# A minibinder interface on ATP synthase subunit delta

A protein surface that mixes hydrocarbon with charge poses a chemical problem: a binder must cover the nonpolar side chains without stripping water from polar groups that it cannot pair. The helical site studied here, on ATP synthase subunit delta from a Dehalococcoidia bacterium, was such a surface. All structures and outcomes were computationally predicted, and none was tested experimentally.

Target sequence: MDCRGTRRSRRENMPRYPSARRYAQAVFQIALEHDSLDMWVEDLQTLADLLEDSEVAAFLDAPQVPEAKKLETIQQLVGESVSTLAANLVALLATKNMTLLMPGILEQFTVMVDRHRGIEWADVTTAVPLDDAQQNEVSRLLSGIVGSEVSLRTYVEPELIGGIVARLNDRVIDGSVRSKLRNMHRQVVEQIG

Starting binder sequence: MDTREFYELLRELLSDEEIRELEAEGPDSIEIAMLKAELMYIFNANIKTYEEAAAAFVEARRR

Modelled complex:
Amino acid sequence: MDCRGTRRSRRENMPRYPSARRYAQAVFQIALEHDSLDMWVEDLQTLADLLEDSEVAAFLDAPQVPEAKKLETIQQLVGESVSTLAANLVALLATKNMTLLMPGILEQFTVMVDRHRGIEWADVTTAVPLDDAQQNEVSRLLSGIVGSEVSLRTYVEPELIGGIVARLNDRVIDGSVRSKLRNMHRQVVEQIG
Amino acid sequence: MDTREFYELLRELLSDEEIRELEAEGPDSIEIAMLKAELMYIFNANIKTYEEAAAAFVEARRR
């Protein structure tokens, strides 16, 4: 029962610093206080797009690059494109060598904004891609269960047994929902066939 | 700066009751407060230290 922690320290490829969720929570509070949610969505998207450039990300996250050079570079790259506070965010991450968190921050922030606006998110995994009609039906089913509008993020896993799995927020959808989703998928096949 | 260092700065600036109110906001409230102070204040031209950033956070909270 007492597993030695020393072996687990060698297996840690996971971050030990504030998660993207914590940064997103801080930004979300600021955005609410300043009534600037839409601006922050745009600014975070701009920053995430910038950091898709692997050379930019590598430079900003390099411990050997002086902090002053990182800050100067950030100002040149985005100082006219995003708000002062958004530039501060990427600057702060660069001083901690963690700008690679930016896509996760955007993702978490977007979920928080949507929830604030009455929109819940569901992750739906299927063996084959859902067409638009199927996505609408899944969204309607989940909306009825949750009591609010549901947006979908879809994934395809060809090896998936059962054809469809849904996860809503932090909850795994129970078997009764899975049965309803399976019935819906079967009805589509019978309609075609 | 880490969450413990920031907490100690807050203890110098806030009463025990104010600290408890902040902690009651949630299990991660101190860490979130630290990140907000860093984002809003540490790069401000008139604020040069984490101590000054913490003071700015406290002043804004009391409004």
């Amino acid at each position: 029962m007492d597993c030695r922690g020393t072996r687990r320290s060698r297996r840690e490829n996971m971050p030990r610093y504030p998660s993207a969720r914590r940064y997103a929570q801080a930004v979300f509070q600021i955005a609410l206080e300043h009534d600037s949610l839409d601006m922050w969505v745009e600014d975070l998207q701009t920053l995430a797009d910038l950091l898709e450039d692997s050379e930019v990300a590598a430079f900003l996250d390099a411990p050997q690059v002086p902090e002053a050079k990182k800050l100067e570079t950030i100002q040149q790259l985005v100082g006219e494109s995003v708000s002062t506070l958004a530039a501060n965010l990427v600057a702060l991450l660069a001083t901690k060598n963690m700008t690679l968190l930016m896509p996760g921050i955007l993702e978490q922030f977007t979920v928080m904004v949507d929830r604030h606006r009455g929109i819940e998110w569901a992750d739906v995994t299927t063996a084959v891609p859902l067409d638009d009609a199927q996505q609408n039906e899944v969204s309607r089913l989940l909306s009825g269960i949750v009591g609010s509008e549901v947006s979908l993020r879809t994934y395809v896993e060809p090896e998936l047994i059962g054809g469809i799995v849904a996860r809503l927020n932090d909850r795994v959808i129970d078997g009764s929902v899975r049965s309803k989703l399976r019935n819906m998928h079967r009805q589509v096949v019978e309609q075609i066939g | 700066m880490d969450t413990r260092e920031f907490y100690e700065l807050l203890r110098e600036l806030l009463s025990d009751e104010e600290i408890r109110e902040l902690e009651a906001e949630g299990p991660d409230s101190i860490e979130i407060a630290m990140l907000k102070a860093e984002l809003m204040y540490i790069f401000n031209a008139n604020i040069k230290t984490y101590e000054e950033a913490a003071a700015a956070f406290v002043e804004a909270r009391r409004r």

The 63-residue binder presented its third helix and the flanking loops. Its D28 and E31 formed salt bridges with target R22, and its K36 and E38 with target E33 and K96. Binder I32, L35, L39, M40 and F43 covered a strip running from target Y23 and A26 to L71 and L92. Each design was made from, and compared with, the best so far, called the incumbent.

## The third helix and its flanking loops

The first design, L35I, was expected to help and became the incumbent. In the third helix, isoleucine touched the same target residues as leucine: R22, Y23 and A26. Branching nearer the backbone may have altered the fit, but the contacts did not explain the gain.

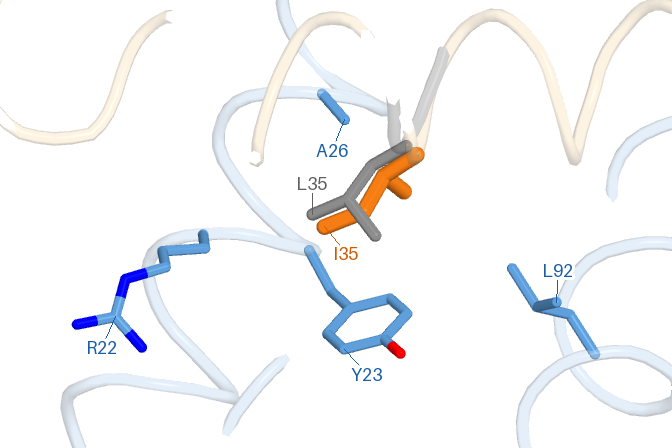
L35I beside target R22, Y23, A26 and L92, with the old side chain gray, the new one orange and target residues blue. These views use one predicted model apiece and draw its polar contacts as dashes; only those that persist from model to model count as bonds in the text.

I35W, at the same position, was expected to hurt severely. Tryptophan kept target R22 and Y23 but exchanged A26 for S19. The binder moved, and its L39 lost target L92, suggesting that the indole was too bulky for this space.

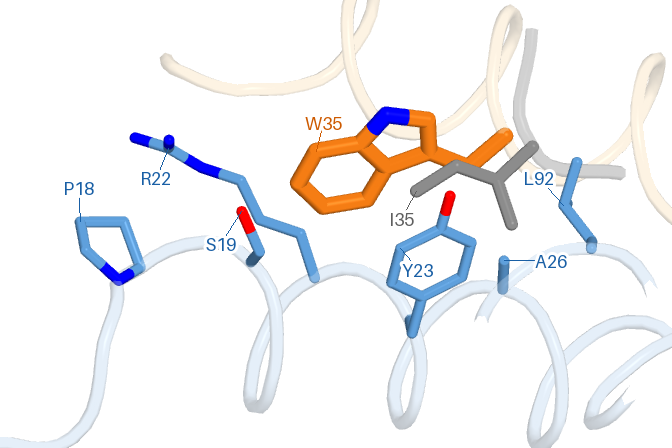
I35W with target P18, S19, R22, Y23, A26 and L92.

Next came M40P/F43Y, which was expected to hurt. In the loop after the third helix, tyrosine hydrogen-bonded to the backbone of target L71 and reached Q75, while binder I42 took over its contact with L92. Proline, which tends to distort helices, only grazed target L85 and N88, and both it and binder L39 lost target I30. Uncovering I30 may have outweighed the new bond.

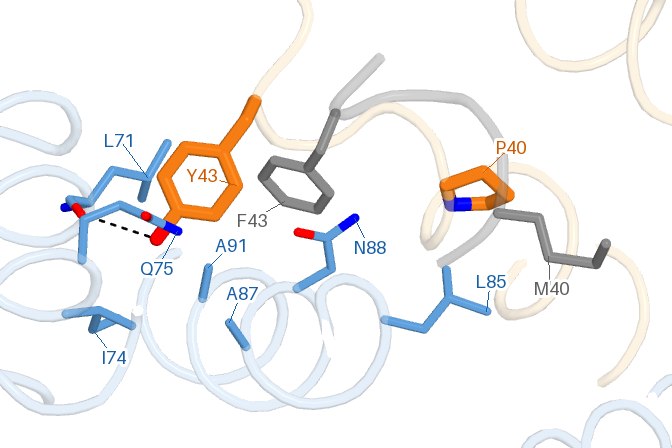
M40P/F43Y near target L71, Q75, L85, N88 and A91.

For E31I/E38D, both in the third helix, the expectation was that it would hurt. Isoleucine lay against target P18 and R22 but could not pair with the arginine's charge. The shorter aspartate kept target L92 and lost the salt bridge to K96. Either loss could have mattered.

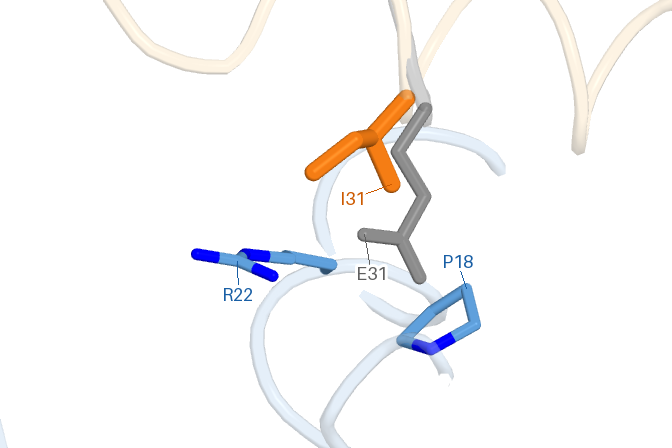
E31I beside target P18 and R22.

D28S/F43I, which changed both flanking loops, was also expected to hurt. Serine still touched target R22 but lacked the salt bridges that aspartate made to R21 and R22 in the incumbent. Isoleucine retained target N88 and L92 but missed A91, perhaps covering less than the flat phenyl ring.

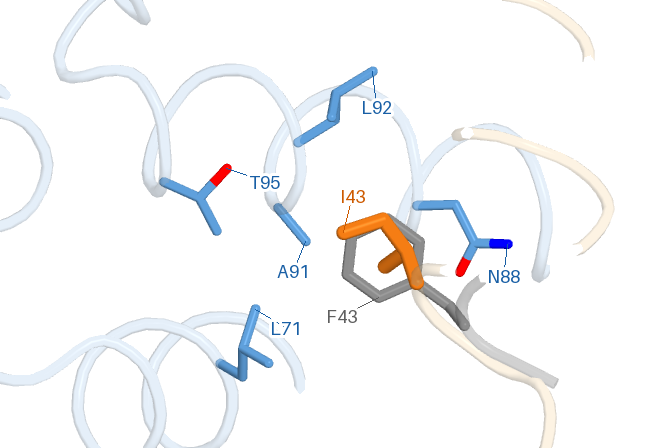
F43I with target L71, N88, A91, L92 and T95.

## The fourth helix and the main binding face

V58A was expected to hurt greatly. Neither side chain at this fourth-helix position had a consistent target contact, yet the bridge from binder E38 to target K96 disappeared. Valine may have supported the binder's own fold.

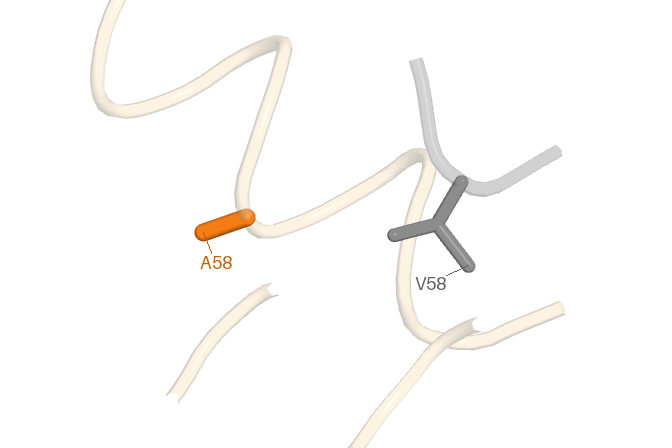
V58A, with the old binder laid onto the new pose and no target residue near enough to draw.

With D28G/L39Q, the change was expected to hurt badly. The binder could no longer be placed reliably, so its new contacts were unknown. Glycine removed the acid facing target R21 and R22, and glutamine put an amide where leucine had met I30, N88, L89 and L92. That largely nonpolar patch would plausibly disfavor an amide.

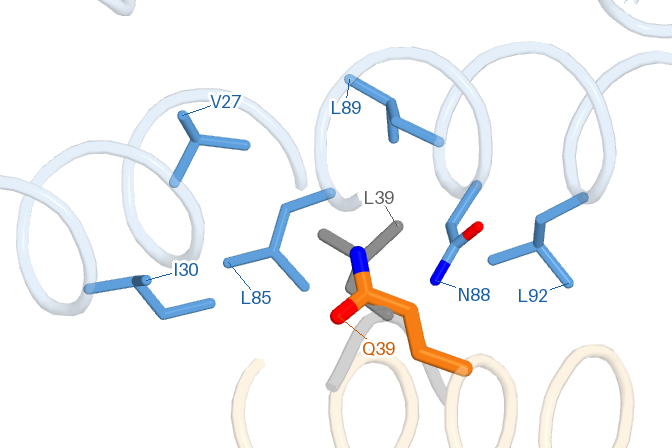
L39Q with target V27, I30, L85, N88, L89 and L92.

E31D/I35L/M40P/I42S was expected to do substantial harm. Aspartate preserved the bridge to target R22, but leucine missed A26 and proline again gave up I30. Loop position 42 had no lasting target contact before or after. Binder E38 also lost its bridge to target K96, and binder L39 lost L92, so the damage was widespread and could not be assigned to one mutation.

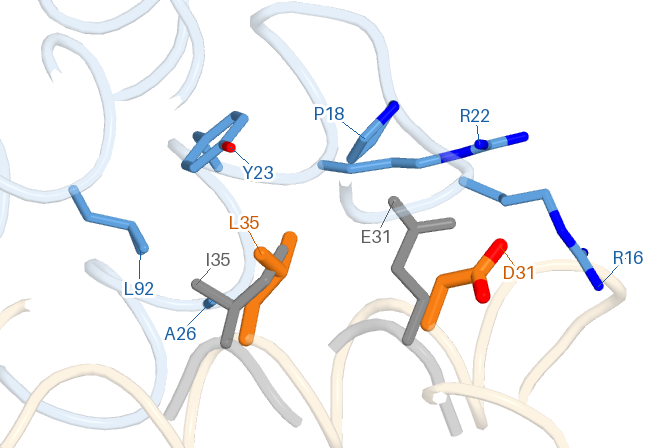
I35L and E31D near target R16, P18, R22, Y23, A26 and L92.

## The faces toward target R22 and I30

On its own, D28L was expected to hurt. The loop leucine rested against target R22 without aspartate's bridges to R21 and R22. A purely nonpolar side chain was probably a poor neighbor for these arginines.

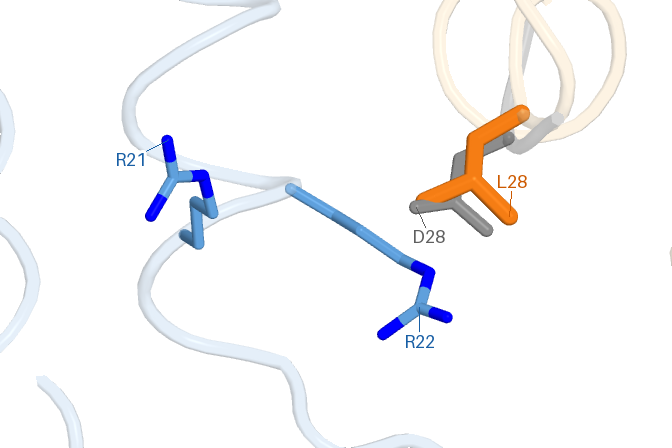
D28L beside target R21 and R22.

The third-helix pair I32N/M40F was expected to hurt considerably, and it left the binder's placement uncertain. Isoleucine had covered target R22, Q25 and A26, and methionine had covered I30. Asparagine offered less nonpolar surface and phenylalanine more rigid bulk, and either might have disrupted the fit.

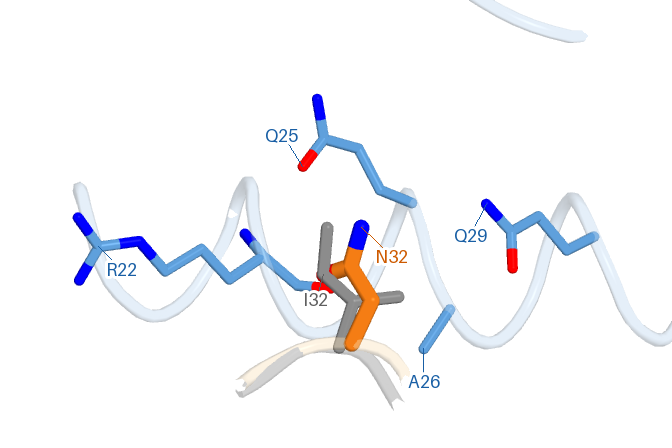
I32N with target R22, Q25, A26 and Q29.

E31L/E38I was expected to hurt by a wide margin. Leucine met target P18 and R22, and isoleucine kept L92, but the bridges to R22 and K96 were gone. Hydrocarbon apparently made a poor substitute for the acids at one or both positions.

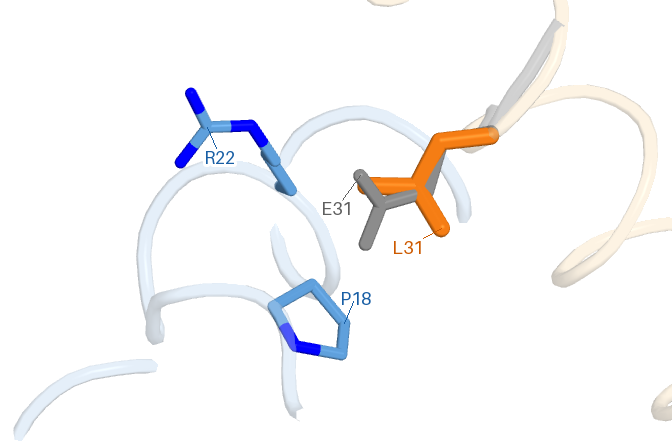
E31L beside target P18 and R22, with the old binder laid onto the new pose.

E38Q/L39I/M40L/A60Y was expected to help, and all four mutations were carried forward. Glutamine kept target L92 without the K96 bridge, which was therefore dispensable here. Isoleucine retained I30, L89 and a backbone hydrogen bond with N88, while trading L92 for L85. Leucine held I30 and added L85. From the fourth helix, where alanine had made no regular contact, tyrosine hydrogen-bonded to target E33 and H34. Broader nonpolar coverage and the new bonds were both plausible sources of the gain.

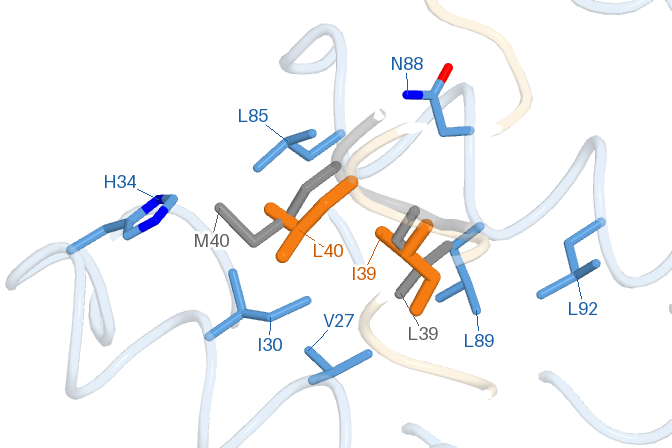
L39I and M40L with target V27, I30, H34, L85, N88, L89 and L92.

## The rim of the interface and position 35

The combination M1I/R4Y/E31K/Q38V was expected to hurt sharply. Positions 1 and 4, at the binder's amino terminus, made no sustained target contact in either form, and valine touched target L92 as glutamine had. Lysine replaced the salt bridge to target R22 with a nearby like charge, making repulsion the likeliest explanation, although it was not isolated.

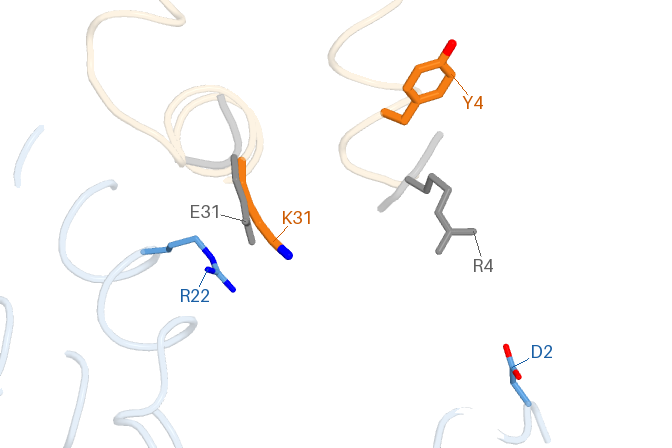
E31K and R4Y, shown with target D2 and R22.

I35L/Y60I was expected to hurt heavily. Leucine kept target R22 and Y23 but lost A26, and binder I32 parted from R22. Isoleucine at position 60 lacked tyrosine's reach and hydroxyl group, and the hydrogen bonds to target E33 and H34 vanished.

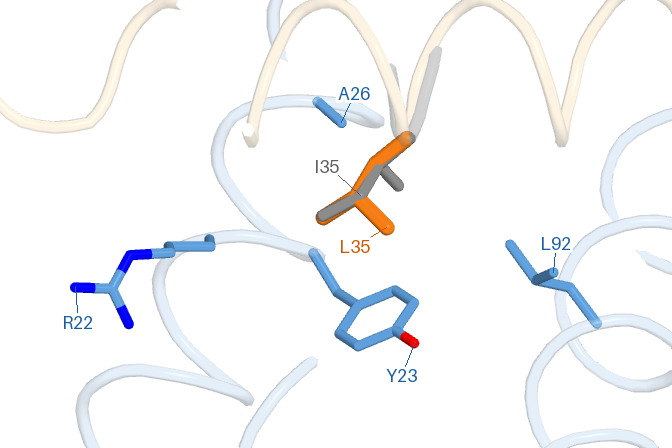
I35L with target R22, Y23, A26 and L92.

D28H/I35L was expected to help and became the incumbent. Histidine lay against target R22 without a salt bridge, perhaps because a polar ring can associate favorably with arginine. Leucine again lost A26, and binder I32 again lost R22. Since leucine had earlier fared worse than isoleucine, histidine was the likelier contributor, though it was never tried alone. The result also pointed to Y60I as the main liability in the preceding design.

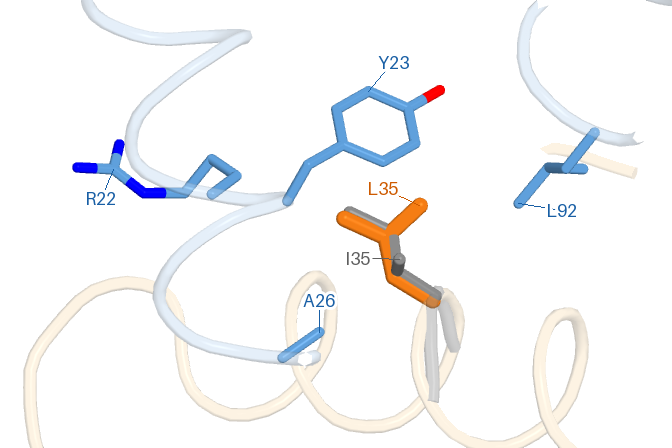
I35L, here made together with D28H, beside target R22, Y23, A26 and L92.

E25R, in the binder's second helix, was expected to hurt greatly. Glutamate had only brushed target Q29, and arginine found no stable partner. Elsewhere, binder F43 lost target L71 and binder Y60 lost H34, suggesting that the charge reversal acted indirectly on the fold or its orientation.

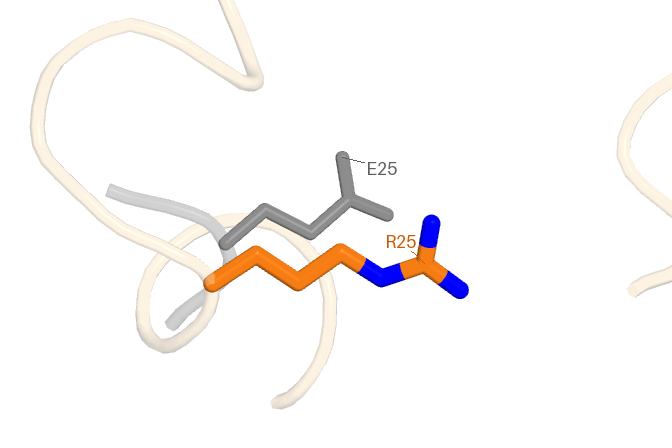
E25R, with the old binder laid onto the new pose and no target residue near enough to draw.

L35A/I39N was expected to hurt severely and yielded no dependable binding arrangement. In the third helix, alanine shortened the side chain that had covered target R22 and Y23, while asparagine introduced polarity opposite I30 and L89. Together they probably removed too much of the nonpolar interface.

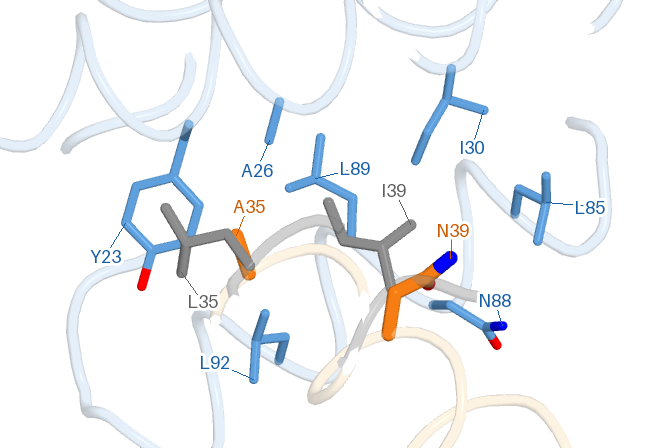
L35A/I39N laid onto the earlier design's pose, near target Y23, A26, I30, N88, L89 and L92.

## What the target wants from a binder

The best design overall came from D28H/I35L. It differed from the start by D28H/E38Q/L39I/M40L/A60Y, with position 35 back at leucine. Its interface was confidently predicted, and it ranked far above the starting design.

Final binder sequence: MDTREFYELLRELLSDEEIRELEAEGPHSIEIAMLKAQILYIFNANIKTYEEAAAAFVEYRRR

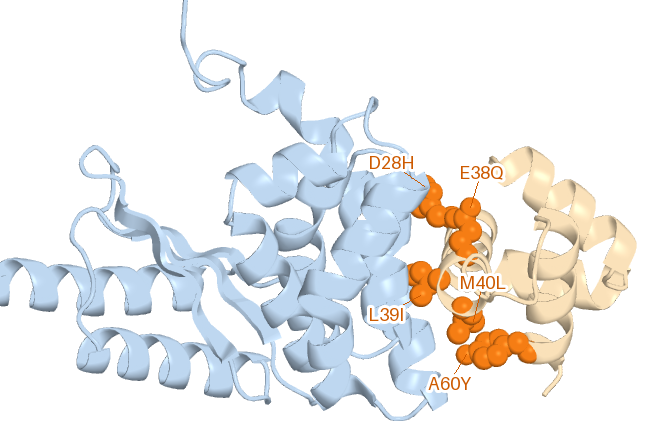
The final complex, with the target pale blue, the binder pale orange and side chains that differ from the start as orange spheres.

The predictions favored a nonpolar center: isoleucine at binder position 32 against target Q25 and A26, leucine or isoleucine at 35 against R22 and Y23, and medium aliphatic residues at 39 and 40 over I30, L85 and L89. Phenylalanine at 43 covered target L71, N88, A91, L92 and T95.

At the rim, they favored side chains with polar groups. Binder H28 and E31 lay against target R22, although neither formed a salt bridge in the final model. Binder Q38 met L92, Y60 hydrogen-bonded to E33 and H34, and the never-varied K36 bonded to Q29 and E33.

The predictions argued against tryptophan at 35, leucine at 28, arginine at 25 and alanine at 58, the last two despite little or no direct contact. On evidence from combined mutations only, they also disfavored amides at 32 or 39, proline at 40, nonpolar or positive residues at 31, and removal of the tyrosine at 60.